Engineer: The target is a PDZ domain-containing protein from Planctomycetales, and the binder is a 64-residue minibinder.

Target sequence: MTLDLDEGWKRQGDLSWRVSSWNLRKMTTGGLVLETADPARRRAARIDPDATALVVAYVGQYGEHAAGKEAGFLKDDLIVAFDGRKDLRSESELFAYALEERRPGERVSVTVLRDGREIELTLPMQR

Starting binder: PSREERLQMVKAAMRAEMERMVRENPDISVYPVMDHGEKYKVENPDLARELDIFTTIMAYKLFN

Modelled complex:
């Protein structure tokens, strides 16, 4: 079965999506919750409207959801590239890419902007 | 304690802590609540399925 994660079943950021997508975060981002950067944040970082700009809104603290914390991600990091892709515009698009193109056990490079600096971090793809 | 007794003790602790989290910060997002469910699963791996269900129920109750 091919997963269709385009925006999930809704894109409203409602409770149902936030709860139902919890395991996908473990599998793809090591437990990070990502939100699309608002226009002001995007302009300050000089990022095109169609380019990747995903803010780390929450960093998981426990179990396999702590993998992002252990990799060095912080709340408010701005993801600008994931596995070399700079065209993933939402958390859902990132989920779809990682699930389709990567497998558990692989590691992906992630570029974040933090305090005006680019930092390269690595996330494990998990089961 | 029996597996069922342990499950009820864990669920009671989870409920109390999750309710406290929301009470102390009315603007809290659902993410810390879901993450706290992971804490209990790590501590009680044999209860993981039941705790996943319970965490989901608590998230909907507390944020609905």
């Amino acid at each position: 079965m091919t997963l269709d994660l385009d925006e999930g079943w809704k894109r409203q950021g409602d409770l149902s999506w936030r709860v139902s997508s919890w395991n996908l975060r473990k599998m793809t981002t090591g437990g990070l919750v990502l939100e699309t950067a608002d226009p002001a944040r995007r302009r300050a970082a000089r990022i095109d409207p169609d380019a990747t700009a995903l803010v780390v809104a929450y960093v998981g603290q426990y179990g396999e959801h702590a993998a992002g914390k252990e990799a060095g991600f912080l709340k408010d990091d701005l993801i600008v590239a994931f596995d070399g892709r700079k065209d993933l515009r939402s958390e859902s698009e990132l989920f779809a890419y990682a699930l389709e193109e990567r497998r558990p056990g692989e590691r992906v490079s992630v570029t974040v902007l933090r305090d005006g600096r680019e930092i390269e971090l690595t996330l494990p793809m998990q089961r | 304690p029996s597996r069922e007794e342990r499950l009820q003790m864990v669920k009671a602790a989870m409920r109390a802590e999750m309710e406290r989290m929301v009470r102390e910060n009315p603007d809290i997002s659902v993410y810390p609540v879901m993450d706290h469910g992971e804490k209990y699963k790590v501590e009680n791996p044999d209860l993981a399925r039941e705790l996943d269900i319970f965490t989901t129920i608590m998230a909907y109750k507390l944020f609905n």

Where do they meet?

Analyst: The target's site combines a helical face bearing Leu15, Val19 and Trp22, a strand carrying Tyr58, and a loop from Gly60 to Gly63. The binder covers it with its second and third helices. Every structure and outcome here is computed rather than measured.

Engineer: What does Asp35→Asn do in the binder's second helix?

Analyst: Predicted affinity decreases sharply. Asp35 sits against the target's Trp22, Tyr58 and loop, hydrogen bonding to Tyr58 and the Gln61 backbone. With Asn, no reliable pose emerges. The amide is similar in size but neutral, and trades an acceptor for a donor, which suggests the carboxylate matters.

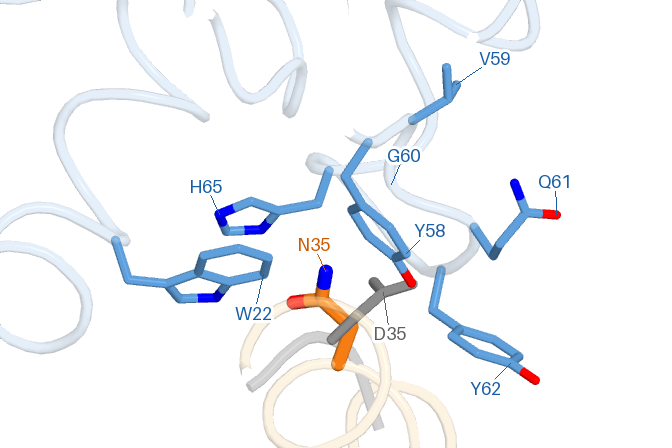
Asp35→Asn overlaid on the earlier pose, with the old side chain gray, the new one orange, and target residues including Trp22, Tyr58 and Gln61 blue. Throughout, dashed lines are the polar contacts of just the one model drawn; the description keeps to bonds found in a majority of the models.

Engineer: And Tyr60→Phe, in the third helix?

Analyst: It ranks far worse. Tyr60 lies on the target's Leu15, Ser16 and Val19, whereas the variant cannot be placed confidently. Only the hydroxyl is removed, so that polar tip seems important, although it shows no hydrogen bond to the target in the starting design.

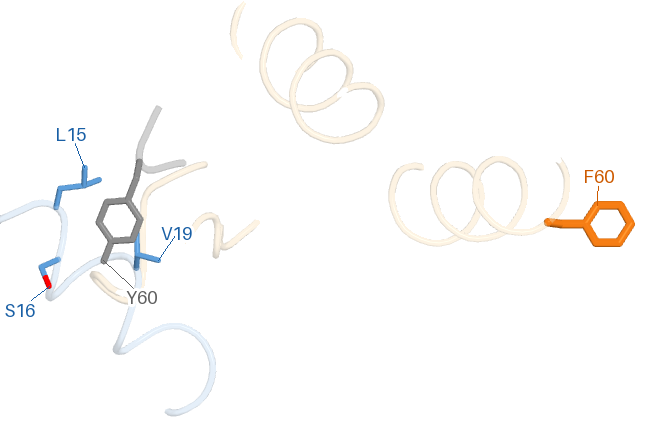
Tyr60→Phe on the earlier pose, beside target Leu15, Ser16 and Val19.

Engineer: What about Glu38→Gly with Ala59→Gly?

Analyst: Computed binding goes far down, and the pose becomes uncertain. Glu38 hydrogen bonds to the target's Trp22 and touches its His65, while Ala59 grazes its Leu15 and Val19. Glycine removes both side chains and may loosen both helices, but the two effects cannot be separated.

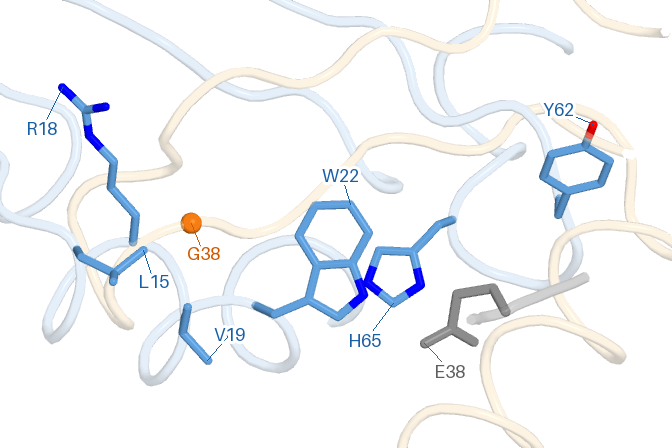
Glu38→Gly on the earlier pose, with target residues including Trp22 and His65.

Engineer: How does Lys39→Gly with Phe63→Gln fare?

Analyst: The pair ranks far worse, with no dependable pose. In the running best, Lys39 rests on the target's Tyr62 and Phe63 on its Leu15. Losing nonpolar contact at either end of the interface could be responsible.

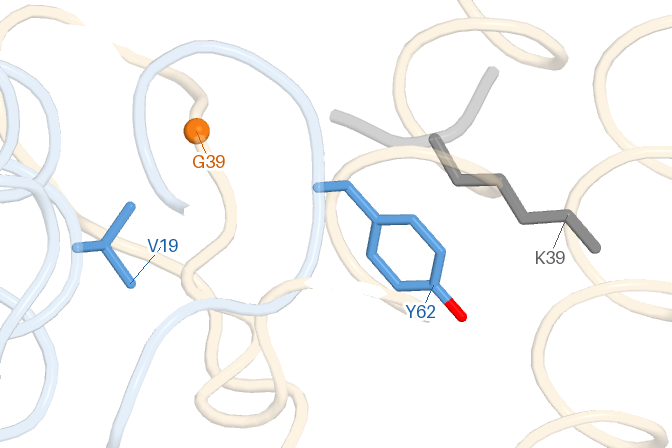
Lys39→Gly on the earlier pose, with target Val19 and Tyr62.

Engineer: And Asp35→Met together with Tyr60→Met?

Analyst: That is predicted to diminish binding greatly, and the binder's placement is unclear. Methionine offers neither Asp35's hydrogen bonding nor Tyr60's flat ring against the target helix, so either change may contribute.

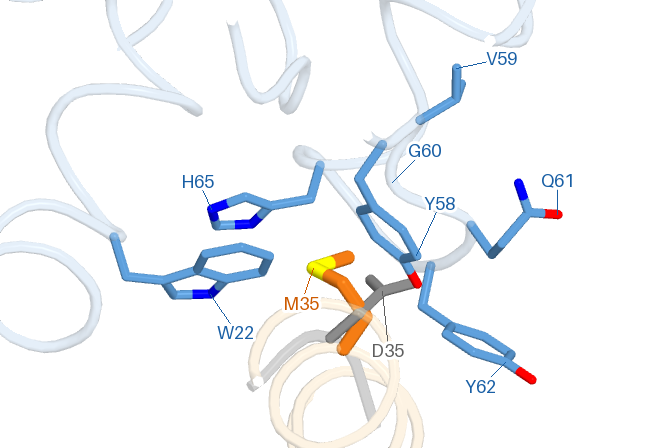
Asp35→Met on the earlier pose, near target Trp22, Tyr58 and Gln61.

Engineer: What happens with Asn44→His, in a binder loop?

Analyst: It ranks better and becomes the running best. Neither side chain holds a steady contact with the target. Elsewhere, the binder's Tyr31 gains contact with the target's Trp22 and Arg25, including a hydrogen bond to Arg25, so the benefit may be indirect.

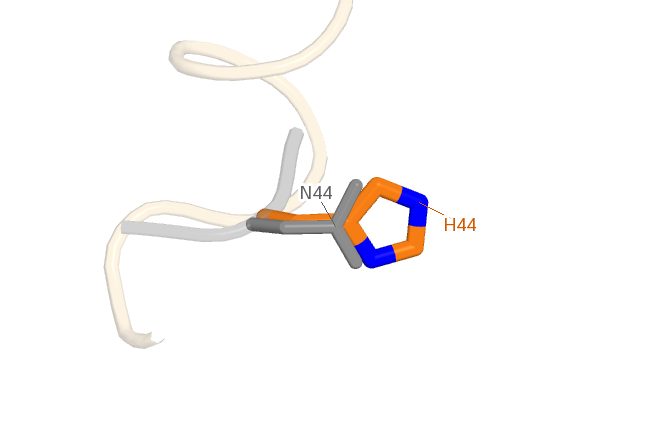
Asn44→His, with no target residue close enough to draw.

Engineer: What about Asp52→Glu, in the third helix?

Analyst: Predicted affinity is about unchanged, so Asp52 stays. The longer Glu reaches the target's Asn23 with a hydrogen bond that Asp lacks. Meanwhile, the binder's Tyr31 leaves the target's Arg25 and hydrogen bonds to its Arg18 instead. The gains and losses may cancel.

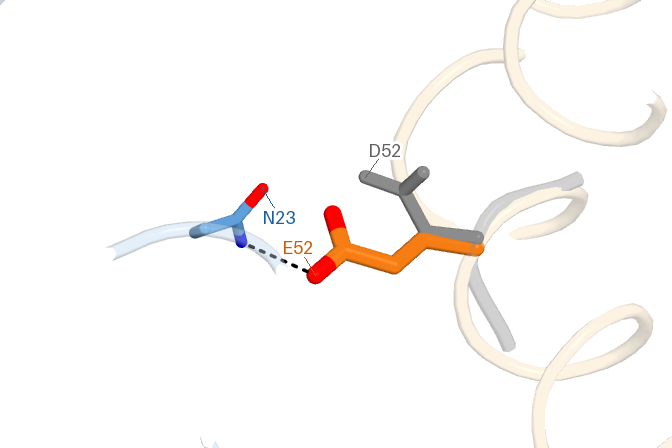
Asp52→Glu beside target Asn23.

Engineer: And Asp35→Glu with Lys39→Trp?

Analyst: Computed binding drops steeply, leaving no trustworthy pose. Both original residues touch the target's loop at Tyr62, and both replacements are larger. Crowding is plausible, though this pair cannot show which change is responsible.

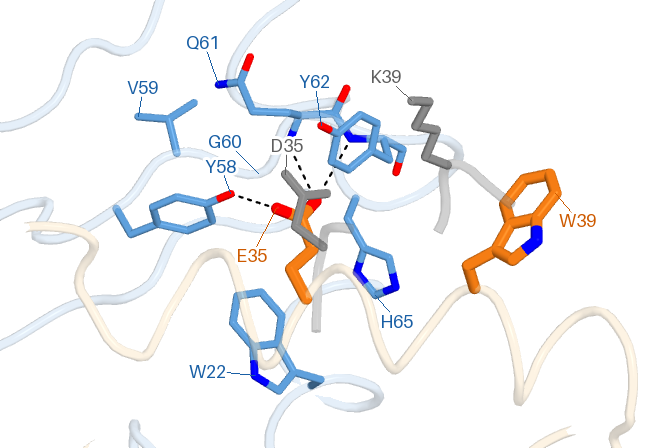
Asp35→Glu and Lys39→Trp, with target residues including Tyr58, Gln61 and Tyr62.

Engineer: What does Arg49→Glu do?

Analyst: It ranks about the same and is not kept. This third-helix position has no steady target contact with either charge. The hydrogen bond from the binder's Tyr31 to the target's Arg25 disappears, suggesting that this bond alone is not decisive.

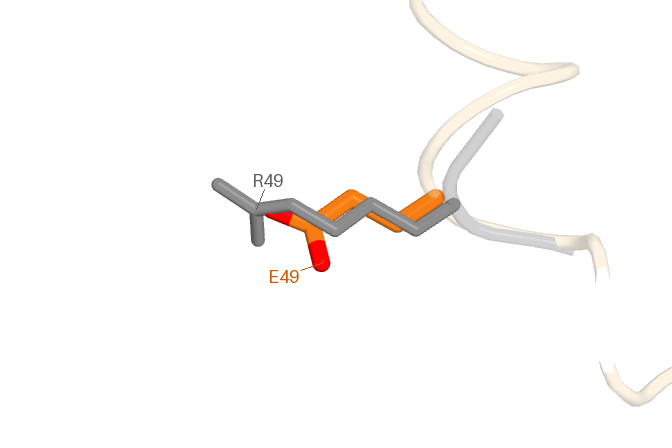
Arg49→Glu, with no target residue in drawing range.

Engineer: And Met58→Gln, on the same helix?

Analyst: Predicted affinity decreases, so the running best stands. Neither residue engages the target steadily, and the binder's Tyr60 even gains a hydrogen bond to the backbone of the target's Ser16. The contacts do not explain the decline.

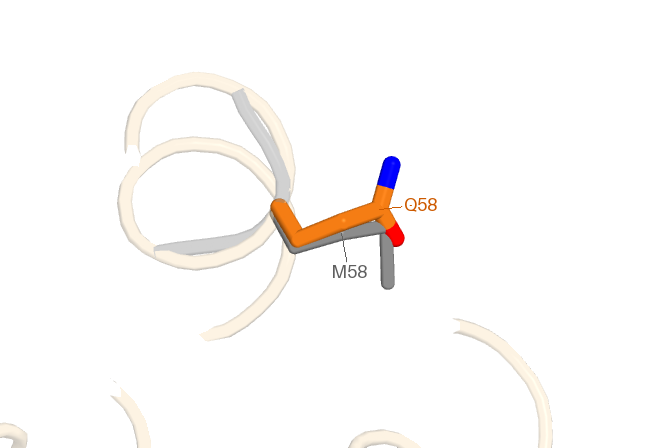
Met58→Gln, with no target residue near enough to show.

Engineer: What about His36→Leu together with Met58→Gln?

Analyst: The pair is predicted to boost binding, and both changes join His44 in the running best. Neither position has steady target contact before or after. Since Gln58 alone ranks worse, Leu36 makes the difference in this pairing. Leucine favors helices and might steady the second helix right beside the binder's Asp35.

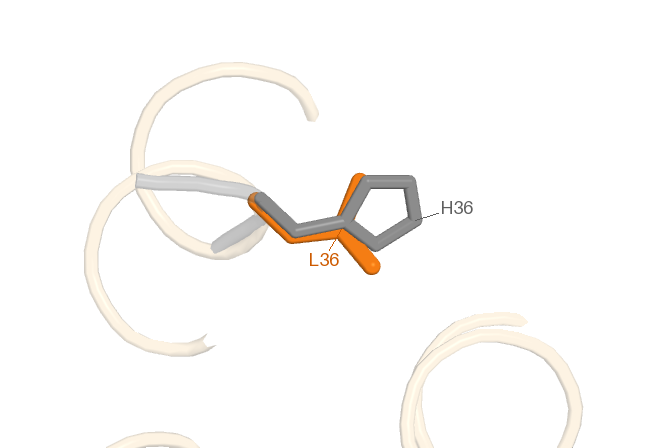
His36→Leu, with no target residue close enough to draw.

Engineer: How does Val42→Lys with Phe63→Leu fare?

Analyst: It ranks far worse. Val42's light touch on the target's Gly63 disappears, as does Phe63's contact with its Leu15. The binder's Tyr60 also comes off the target's Val19. Leucine may be too short to replace the ring, but the lysine could share the blame.

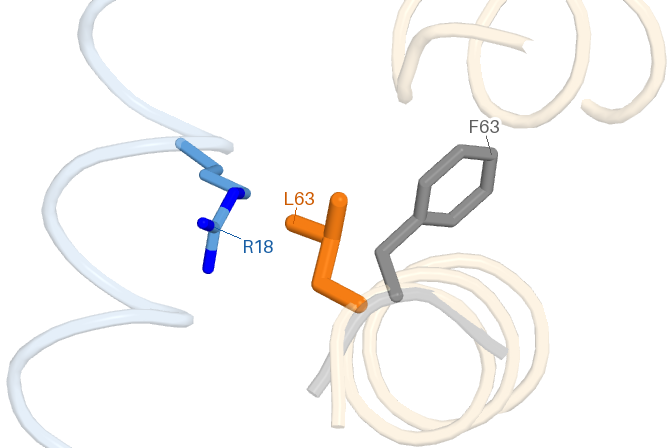
Phe63→Leu, with the old binder overlaid on the new pose and target Arg18 shown.

Engineer: And Val42→Thr with Tyr60→Arg?

Analyst: Computed binding goes down. Thr42 brushes the target's Gly63 just as valine does. Arg60, however, only skims the target's Leu15 and Ser16 and misses Val19, all of which tyrosine covers. Lost ring packing is a likely cause, though neither change is isolated.

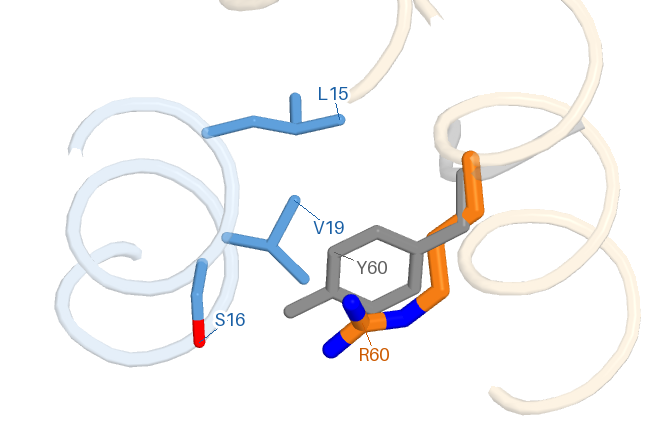
Tyr60→Arg beside target Leu15, Ser16 and Val19.

Engineer: What does Asp35→Pro do?

Analyst: Predicted affinity decreases greatly, and no pose is convincing. In the running best, Asp35 hydrogen bonds to the target's Tyr58 and to the backbone of both Gln61 and Tyr62. Proline's side chain cannot do that, and it may also distort the helix.

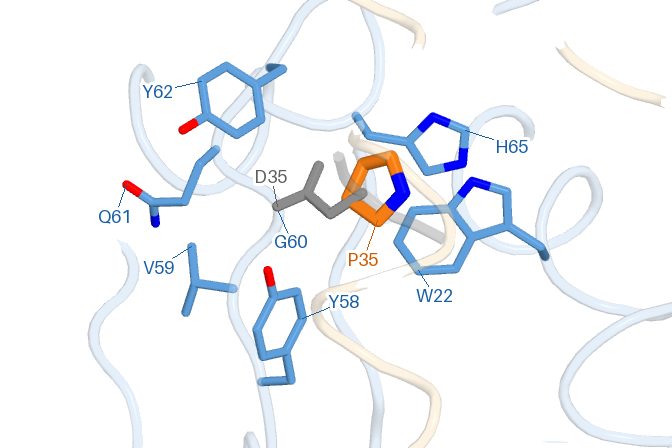
Asp35→Pro on the earlier pose, near target Tyr58, Gln61 and Tyr62.

Engineer: And Asp35→Tyr?

Analyst: This variant ranks far worse and has no reliable placement. A bulky neutral ring probably cannot fit where the small carboxylate nestles between the target's Trp22, Tyr58 and loop.

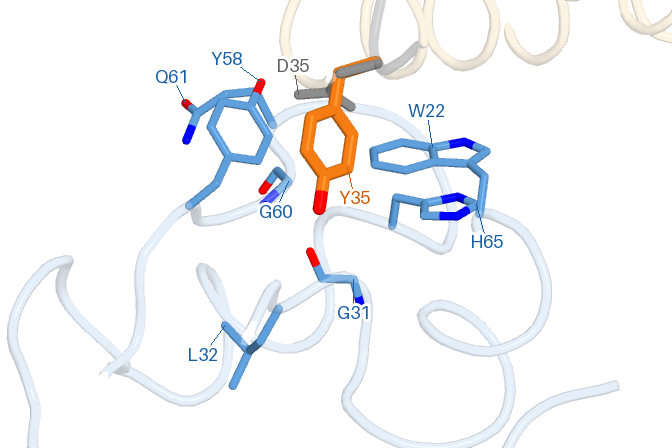
Asp35→Tyr on the earlier pose, with target residues including Trp22, Tyr58 and Gln61.

Engineer: What about Asp35→Glu on its own?

Analyst: Computed binding goes far down, again with an uncertain pose. Glu keeps the charge but adds a methylene, which may push the carboxylate out of register with the target's loop backbone. Taken with Asn, this suggests that both length and charge matter.

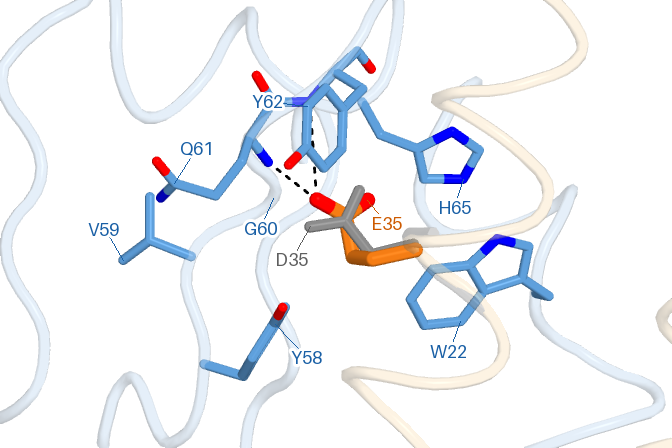
Asp35→Glu near target Trp22, Tyr58, Gln61 and Tyr62.

Engineer: How does Phe63→Tyr fare?

Analyst: It is predicted to diminish binding. The ring still meets the target's Leu15, but the binder's Tyr31 loses its packing against target Arg25, and Asp35 loses its hydrogen bond to the target's Tyr62 backbone. The added hydroxyl may shift how the binder sits.

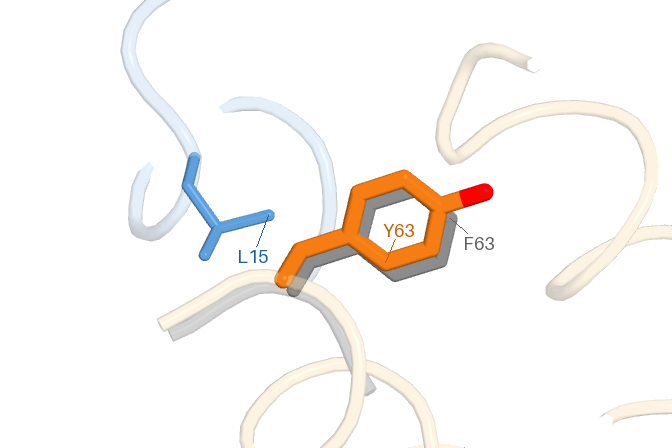
Phe63→Tyr beside target Leu15.

Engineer: And Glu38→Met?

Analyst: It ranks far worse. Met keeps contact with the target's Tyr62 and His65 and adds Gly63, but loses Glu38's packing and hydrogen bond with Trp22. The binder's Tyr31 also stops packing against target Arg25. The position seems to need an acceptor for the tryptophan's ring NH, which glycine also fails to supply.

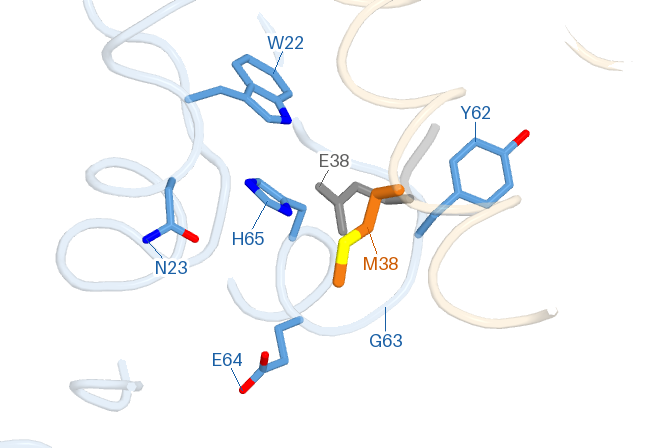
Glu38→Met, with target residues including Trp22, Tyr62, Gly63 and His65.

Engineer: What does Ile57→Glu do, in the third helix?

Analyst: Predicted affinity increases greatly, making this the running best. Neither Ile nor Glu contacts the target steadily, so the contacts do not explain the gain. An effect on the binder's own fold or overall charge is possible.

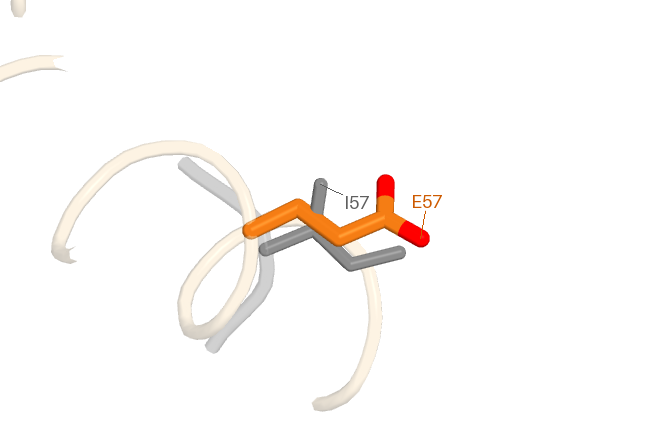
Ile57→Glu, with no target residue near enough to show.

Engineer: Which design is best overall?

Analyst: The one carrying His36→Leu, Asn44→His, Ile57→Glu and Met58→Gln. It ranks far better than the start and has a confidently predicted interface, yet none of its changed residues makes steady contact with the target.

Final binder: PSREERLQMVKAAMRAEMERMVRENPDISVYPVMDLGEKYKVEHPDLARELDIFTTEQAYKLFN

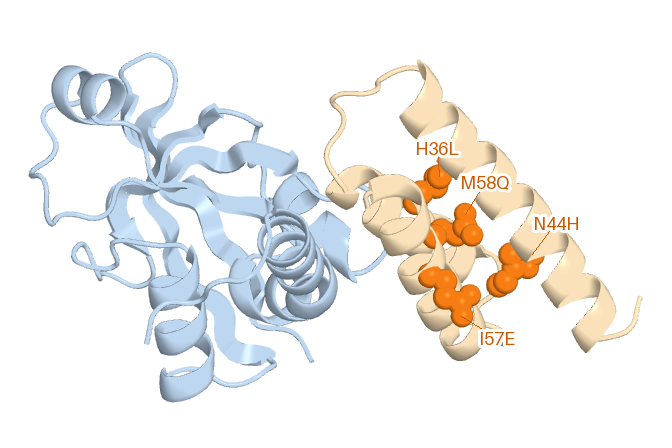
The whole final complex, with the target pale blue, the binder pale orange, and side chains that differ from the start as orange spheres.

Engineer: So what does this target want from a binder?

Analyst: The predictions favor two precisely placed carboxylates on the binder's second helix. Asp35 hydrogen bonds to the target's Tyr58 and loop backbone, and every replacement tried ranks far worse. Glu38 supplies the hydrogen bond to the target's Trp22.

They also favor aromatic rings on the third helix: Tyr60 over the target's Leu15, Ser16 and Val19, and Phe63 against its Leu15. These rings are not interchangeable, since removing the hydroxyl at 60 or adding one at 63 lowers predicted affinity. The binder's Val30, Tyr31, Pro32, Met34 and Lys39 complete the interface, though no variant isolates their preferences.

The predictions argue against altering length or charge at 35, removing the acceptor at 38, or, on the weaker evidence of paired changes, giving up those rings or putting glycine in the contacting helices. They favor keeping the contact residues and exploring positions off the interface, as with Leu36, His44 and Glu57, judging each case separately because such changes can also be neutral or lower computed binding.